Tuning a nanobody against an archaeal prefoldin subunit

The target is prefoldin subunit alpha from Candidatus Woesearchaeota, or possibly one domain of it. The site is helical, with polar and charged side chains surrounding a few greasy ones.

Target sequence: MASEEEKKLELEACYRSLQQASQQLRELQKAVEILDNQLIDISSLLQALQDIKEVESGREILVPISNGIFINARLAEHDSFLVNVGSGVVVRKSLGETSELLQGRFSEVDAQRSEMLKQFEKSSATAQELEKRLQTLLGKG

Starting nanobody: QVQLVESGGGLVQAGGSLRLSCAASGFTFEPRYSAWYRQAPGKEREWVAAIFSYGGRTKYADSVKGRFTISRDNAKNTVYLQMNSLKPEDTAVYYCYVISKRLYWGQGTQVTVSA

Predicted structure:
């Protein structure tokens, strides 16, 4: 009687813990995906900064004004950049300064990504152990 | 001084395969990010694939997903791009790109896919 009640409580606790671990894994996977994309975007922007030095001022460019609608414009002097450094503050920076800023942002996002992957590995191991325990509690059945 | 050297490019028929290599010298193999970019004539350089150092996760541009595989060999300080089911649209100069303490950019290797 008490042994059967104890098994039922343990089974419910195991199931609840597995659901919590599964939810954590889904959230961490979403977060890592966002950070992966941010790192790719920063890397692509760093490459674009290297390329833009070779583009002549006055080159005709297309500027989007709405979905699918563009206007013609001419590229002005582009040896410095206006960069949003947070809280709506925009600062003028050289190409070299902008590159260093972006490399720093890359390092910060990479560190966040690494931490979330460590948490993912930990939660994944926990979920695997809970799955084994659940199978045992169900009598291998 | 750090150098990245790409190799493995060449001419191949549509449907064929090539394996690109990007070997690093002059630094320890601990890049935070390694990627392949490509540039076709008259087009902007575009991102193709990336591999992240921690966790070994890989990402691919939609145009190459399922056909290309990026990998790395830490012992050889080398990043690879296995390109299968090649199409004429894949014709480009392929560049290796590594972020560690600094940015490193390879010289490029030509890939030409004939119809």
């Amino acid at each position: 009687m008490a042994s059967e009640e104890e098994k039922k409580l343990e089974l419910e606790a195991c199931y609840r813990s597995l659901q919590q671990a599964s939810q954590q894994l889904r959230e961490l996977q979403k977060a890592v995906e966002i950070l992966d994309n941010q790192l790719i975007d920063i890397s692509s922007l760093l490459q674009a900064l290297q390329d833009i030095k070779e583009v002549e001022s006055g080159r005709e460019i297309l500027v989007p004004i709405s979905n699918g609608i563009f206007i013609n414009a001419r590229l002005a002097e582009h040896d410095s950049f206006l960069v949003n450094v947070g809280s709506g503050v925009v600062v003028r920076k050289s190409l070299g300064e902008t590159s260093e800023l972006l490399q720093g942002r890359f390092s910060e996002v990479d560190a966040q990504r690494s931490e979330m992957l460590k948490q993912f590995e930990k939660s994944s191991a926990t979920a695997q152990e809970l799955e084994k325990r659940l199978q045992t509690l169900l009598g291998k059945g | 001084q750090v150098q990245l050297v790409e190799s493995g490019g060449g001419l191949v028929q549509a449907g064929g395969s090539l394996r690109l290599s990007c070997a690093a010298s002059g630094f320890t193999f601990e890049p935070r990010y390694s990627a392949w970019y490509r540039q076709a004539p008259g087009k902007e350089r575009e991102w193709v694939a990336a591999i992240f150092s921690y966790g070994g996760r890989t990402k691919y541009a939609d145009s190459v997903k399922g056909r290309f595989t990026i990998s790395r060999d830490n012992a050889k300080n080398t990043v690879y791009l296995q390109m299968n089911s090649l199409k004429p649209e894949d014709t480009a100069v392929y560049y290796c790109y590594v972020i560690s303490k600094r940015l490193y950019w390879g010289q490029g290797t030509q890939v030409t896919v004939s119809a």

Residues are numbered sequentially along each chain, without an antibody scheme. All structures and binding effects here are computed estimates, not measurements. Each step modifies the best design so far, called the reference.

How does a variant with Tyr33 to Lys and Leu103 to Phe compare with the reference? Result: It is predicted to bind far more weakly, with no reliable placement on the target. In the reference, CDR1's Tyr33 rests against the target's Ile40, Ser43 and Phe106, and CDR3's Leu103 against the target's Leu46 and Gln103. Burying a charge or adding bulk could each hurt, and this pair cannot separate them.

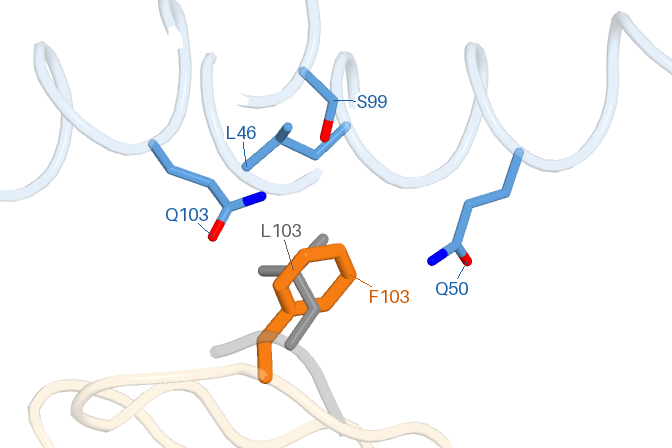
Leu103 to Phe, overlaid on the earlier pose near target Leu46 and Gln103, with the old side chain gray, the new one orange and target residues blue. In every panel, a dashed line is a polar contact in that particular model; the discussion ignores those that don't recur across predictions.

Is binding gained or reduced with Phe52 to Ala? Result: Sharply reduced, in the prediction. This CDR2 ring covers the target's Asp36, Leu39, Ile40 and Arg113. The variant finds no convincing pose, probably because a methyl group cannot fill that space.

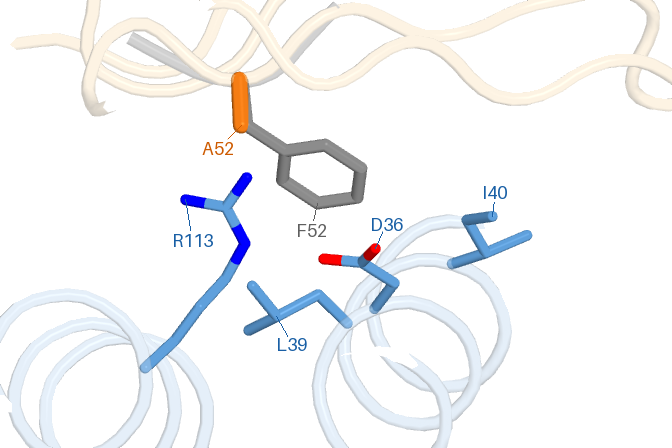
Phe52 to Ala, overlaid on the earlier pose, with target Asp36, Leu39, Ile40 and Arg113.

True or false: Arg102 to Leu changes binding very little. Result: False; predicted binding deteriorates greatly. Arg102, in CDR3, only grazes the target's Gln103, yet the variant has no dependable pose. The contacts do not explain this.

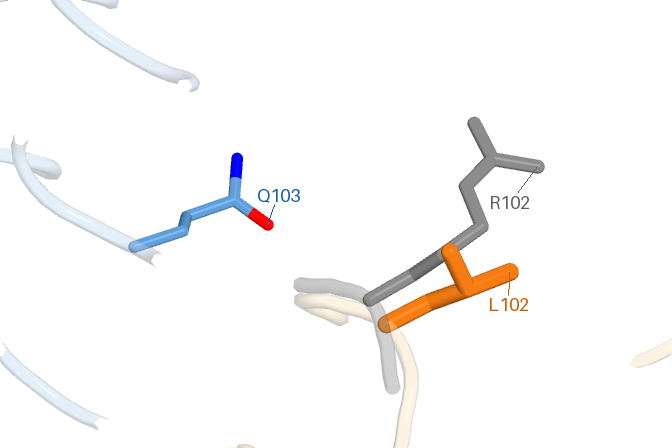
Arg102 to Leu, overlaid on the earlier pose beside target Gln103.

How is binding affected by Arg57 to Ser together with Leu103 to Asn? Result: Hardly at all, as modelled. CDR2's Arg57 forms salt bridges with the target's Glu33 and Asp36 and lies against Val32 and Leu117, though near the like charge of Arg113. Serine trades all this for a hydrogen bond to Arg113, while the binder's Asn103 makes lighter contact than leucine. The reference stays.

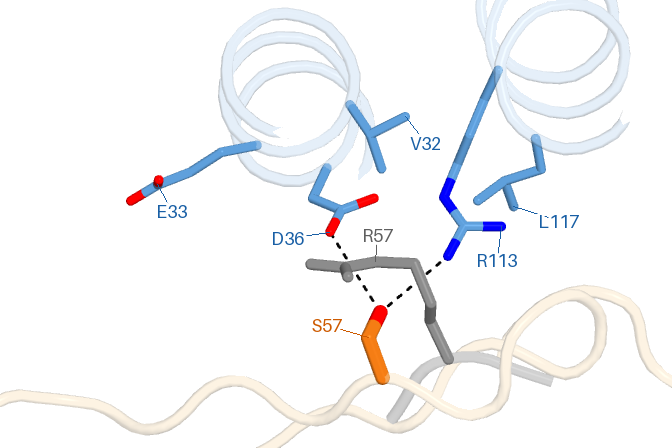
Arg57 to Ser among target Val32, Glu33, Asp36, Arg113 and Leu117.

How does Leu103 to Asn alone compare with the reference? Result: It is predicted to bind more tightly and becomes the new reference. Asparagine only brushes the target's Leu46 and Gln103, so extra packing is not the reason; a small polar group may simply suit this edge. By implication, Ser57 cancels this gain in the previous step, perhaps through the lost salt bridges.

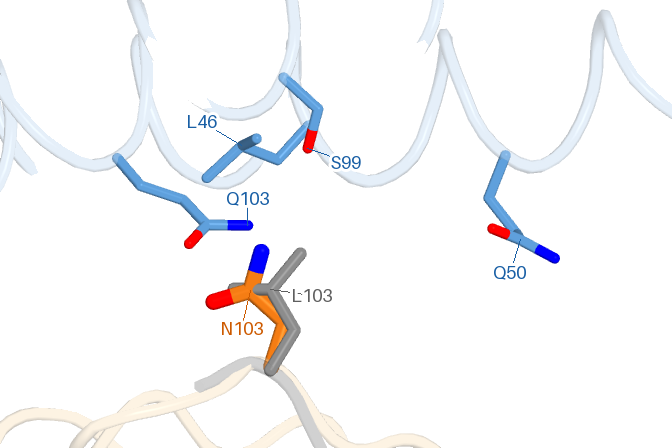
Leu103 to Asn near target Leu46, Gln50, Ser99 and Gln103.

Is binding gained or reduced with Gly55 to Asn? Result: Heavily reduced, by the computation. Gly55, in CDR2, makes slight contact with the target's Leu117, and the variant cannot be placed with confidence. The loop, as it stands, may not accommodate this side chain.

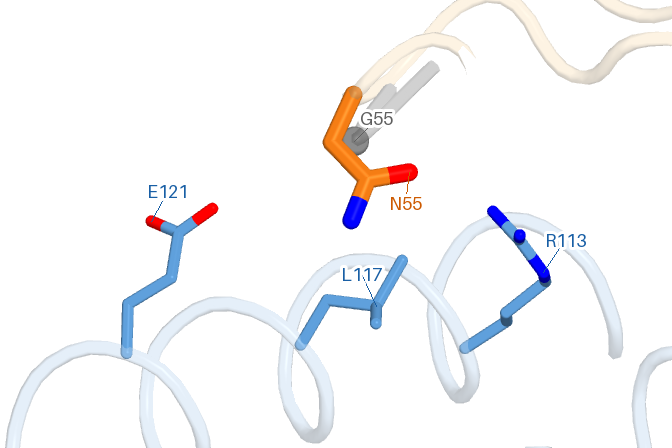
Gly55 to Asn near target Arg113, Leu117 and Glu121.

True or false: Tyr54 to Glu plus Ser100 to Asn changes binding very little. Result: False; predicted binding improves, and both substitutions carry forward. In CDR2, Glu54 keeps tyrosine's backbone hydrogen bond to the target's Arg113 and its packing against Ser114 and Leu117. It gives up contact with Lys118 and Glu121 but adds a hydrogen bond to Ser114. Position 100, in CDR3, has no lasting target contact either way.

Elsewhere, the binder's Arg32 swaps a hydrogen bond to the target's Ser107 for a salt bridge with Asp110. The binder's Arg57 now presses against the target's Asp36, and its Asn103 hydrogen-bonds to the target's Gln103. Neither substitution is tested alone, so the credit belongs to the pair.

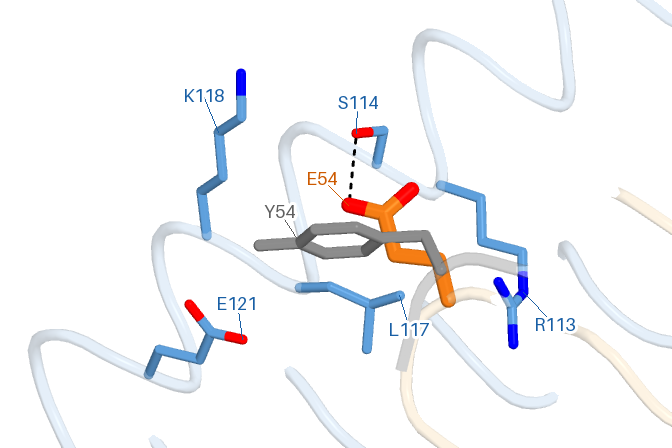
Tyr54 to Glu with target Arg113, Ser114, Leu117, Lys118 and Glu121.

How is binding affected by Tyr33 to Asn with Ile99 to Val? Result: Very negatively, the prediction says, and no credible pose emerges. The binder's Tyr33, now also hydrogen-bonded to the target's Ser43, shares Ser43 and Phe106 with CDR3's Ile99. Shrinking both probably hollows out the interface, though neither can be blamed individually.

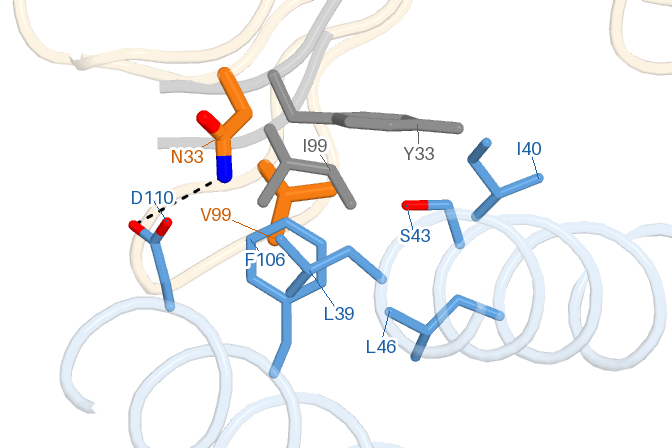
Tyr33 to Asn and Ile99 to Val, with target Leu39, Ile40, Ser43, Phe106 and Asp110.

How does the Ile99 to Met variant compare with the reference? Result: It is expected to bind more tightly and takes over as the reference. Methionine keeps contact with the target's Phe106 but reaches Gln103 instead of Ser43, and the binder's Asn103 gains a backbone hydrogen bond with that glutamine. A longer, flexible, nonpolar chain seems to fit better than a branched one.

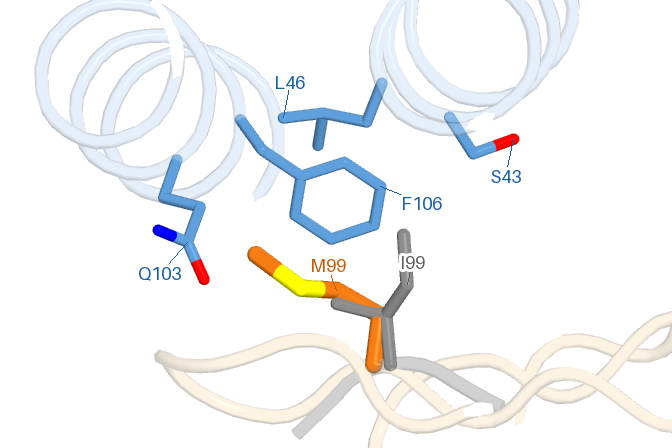
Ile99 to Met with target Ser43, Leu46, Gln103 and Phe106.

Is binding gained or reduced with Lys101 to Asn? Result: Neither; predicted binding is about the same. Both side chains at this CDR3 position just skim the target's Gln103 and Ser107, so little seems to be at stake. Lys101 stays.

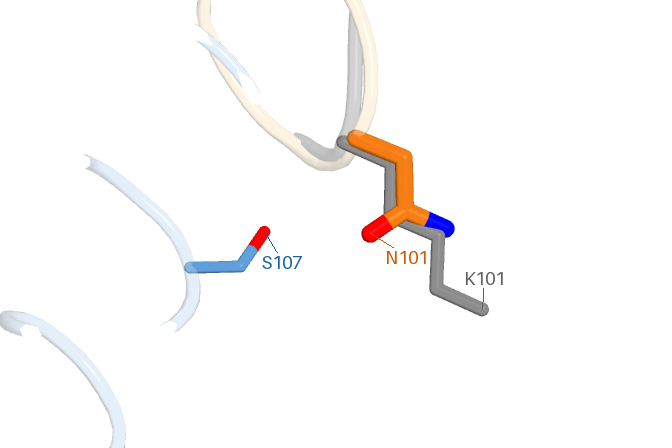
Lys101 to Asn near target Ser107.

True or false: Lys59 to Phe changes binding very little. Result: False; modelled binding deteriorates. At this CDR2 position, phenylalanine still leans on the target's Asp36 and Ile40 but cannot replace lysine's salt bridge with Glu33. The binder's Arg57 also loses its packing against the target's Val32 and Asp36. This acidic patch appears to prefer a positive partner.

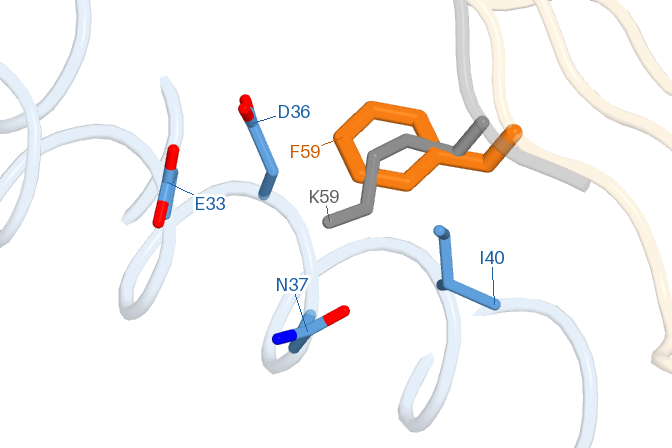
Lys59 to Phe with target Glu33, Asp36, Asn37 and Ile40.

How is binding affected by Tyr97 to Phe? Result: It isn't, really, in the prediction. This CDR3 ring still sits against the target's Ser43 and now also meets Leu46. The hydroxyl looks dispensable, but without a gain, Tyr97 remains.

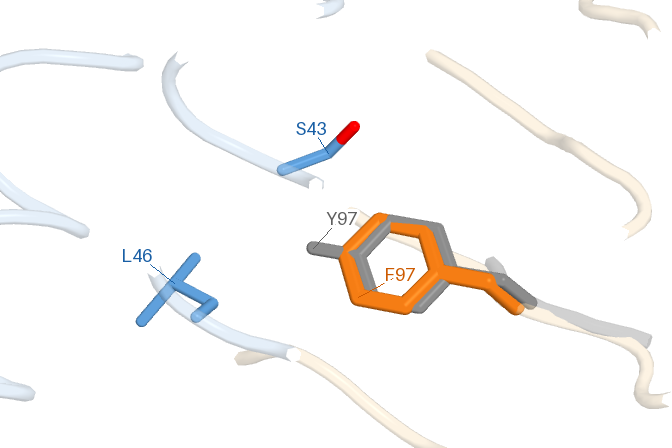
Tyr97 to Phe beside target Ser43 and Leu46.

How does Gly55 to Asn compare with the present reference? Result: It is predicted to bind about as well, and is not kept. Asn55 hydrogen-bonds to the target's Arg113 and packs against Leu117, an apparently even trade for Glu54's backbone bond to Arg113 and Arg57's packing on the target's Val32 and Asp36. The same substitution fared very badly earlier. Replacing the neighboring Tyr54 may have made room, although binder positions 99 and 100 have changed too.

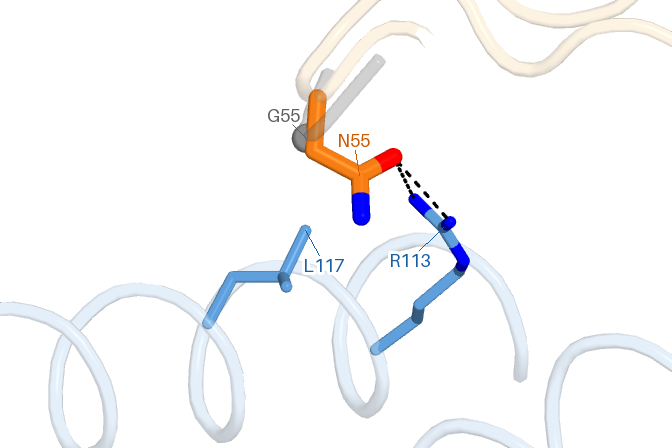
Gly55 to Asn with target Arg113 and Leu117.

Is binding gained or reduced with Arg102 to His? Result: Neither, as computed, so Arg102 stays. Histidine gains a hydrogen bond to the target's Gln103 while the binder's Asn103 loses its backbone bond there. Set beside the earlier leucine, this hints that position 102 prefers polar residues, though the backgrounds differ.

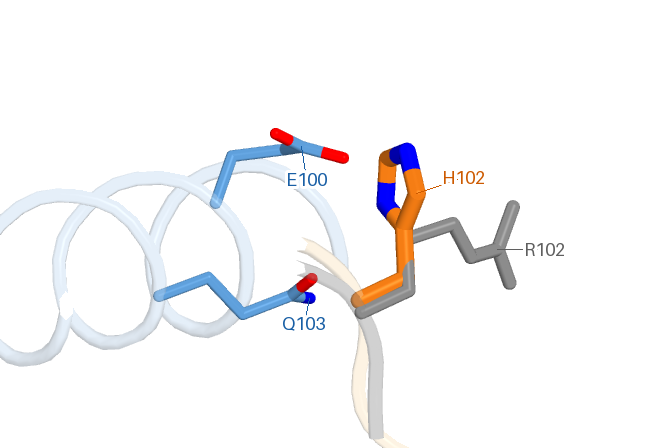
Arg102 to His near target Glu100 and Gln103.

True or false: combining Gly55 to Asn with Tyr97 to Phe changes binding very little. Result: True, in the prediction, and the reference stands. Asn55 makes the same exchange of contacts, Phe97 meets only the target's Ser43, and the binder's Glu54 now lies near the like charge of the target's Asp110. Two neutral substitutions stay neutral together.

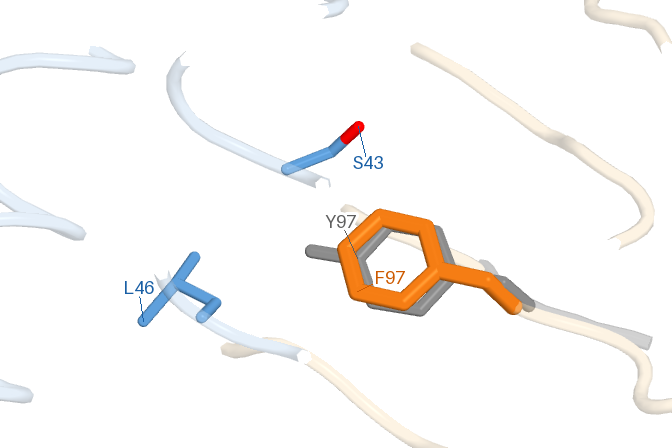
Tyr97 to Phe with target Ser43 and Leu46.

How is binding affected by Gly55 to Asn with Lys101 to Ser? Result: Predicted binding barely moves, and neither is kept. Asn55 again engages the target's Arg113 and Leu117 at the expense of contacts made by the binder's Glu54 and Arg57. Ser101 lightly touches the target's Gln103 and no longer reaches Ser107.

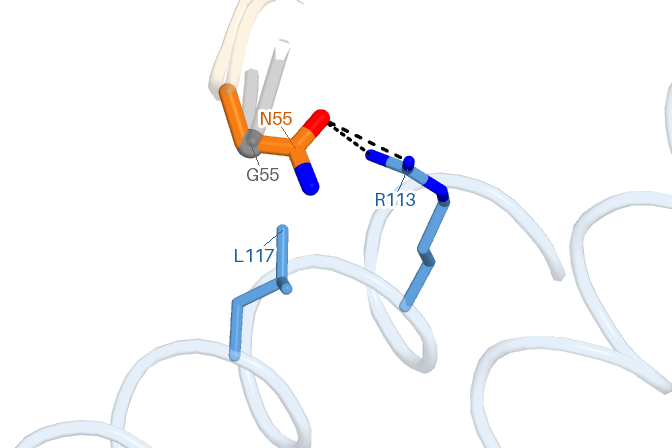
Gly55 to Asn beside target Arg113 and Leu117.

The best design overall carries Tyr54 to Glu, Ile99 to Met, Ser100 to Asn and Leu103 to Asn. It is predicted to bind far better than the starting nanobody, with moderate confidence in the modelled interface.

Final sequence: QVQLVESGGGLVQAGGSLRLSCAASGFTFEPRYSAWYRQAPGKEREWVAAIFSEGGRTKYADSVKGRFTISRDNAKNTVYLQMNSLKPEDTAVYYCYVMNKRNYWGQGTQVTVSA

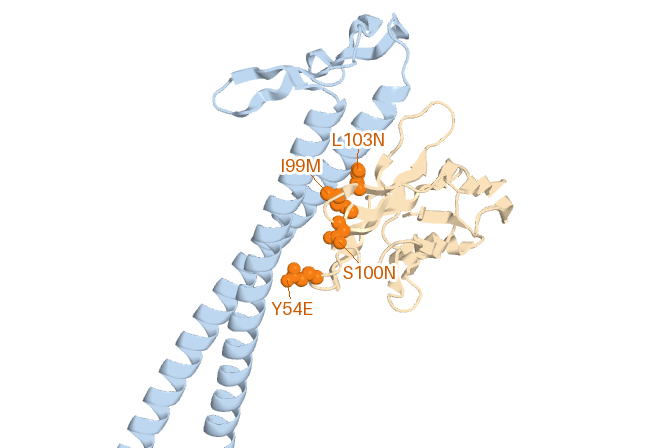
The final complex, with the target pale blue, the binder pale orange and side chains that differ from the start as orange spheres.

What does this target want? The predictions favor large, mostly nonpolar side chains over its Leu39, Ile40 and Phe106: Phe52, Met99 and probably Tyr33, which is only ever replaced alongside another residue. They favor positive charges at binder positions 57 and 59, facing the target's Asp36 and Glu33. At the edges they favor Asn103 and the pairing of Glu54 with Asn100. The binder's Arg32 and its framework residues Tyr37, Arg45, Trp47 and Trp105 also make contacts, but go untested.

Binder positions 97 and 101 tolerate the substitutions tried, while position 55 depends on its background. The predictions argue against shrinking the central side chains, removing the charges opposite the acidic patch, or putting leucine at binder position 102.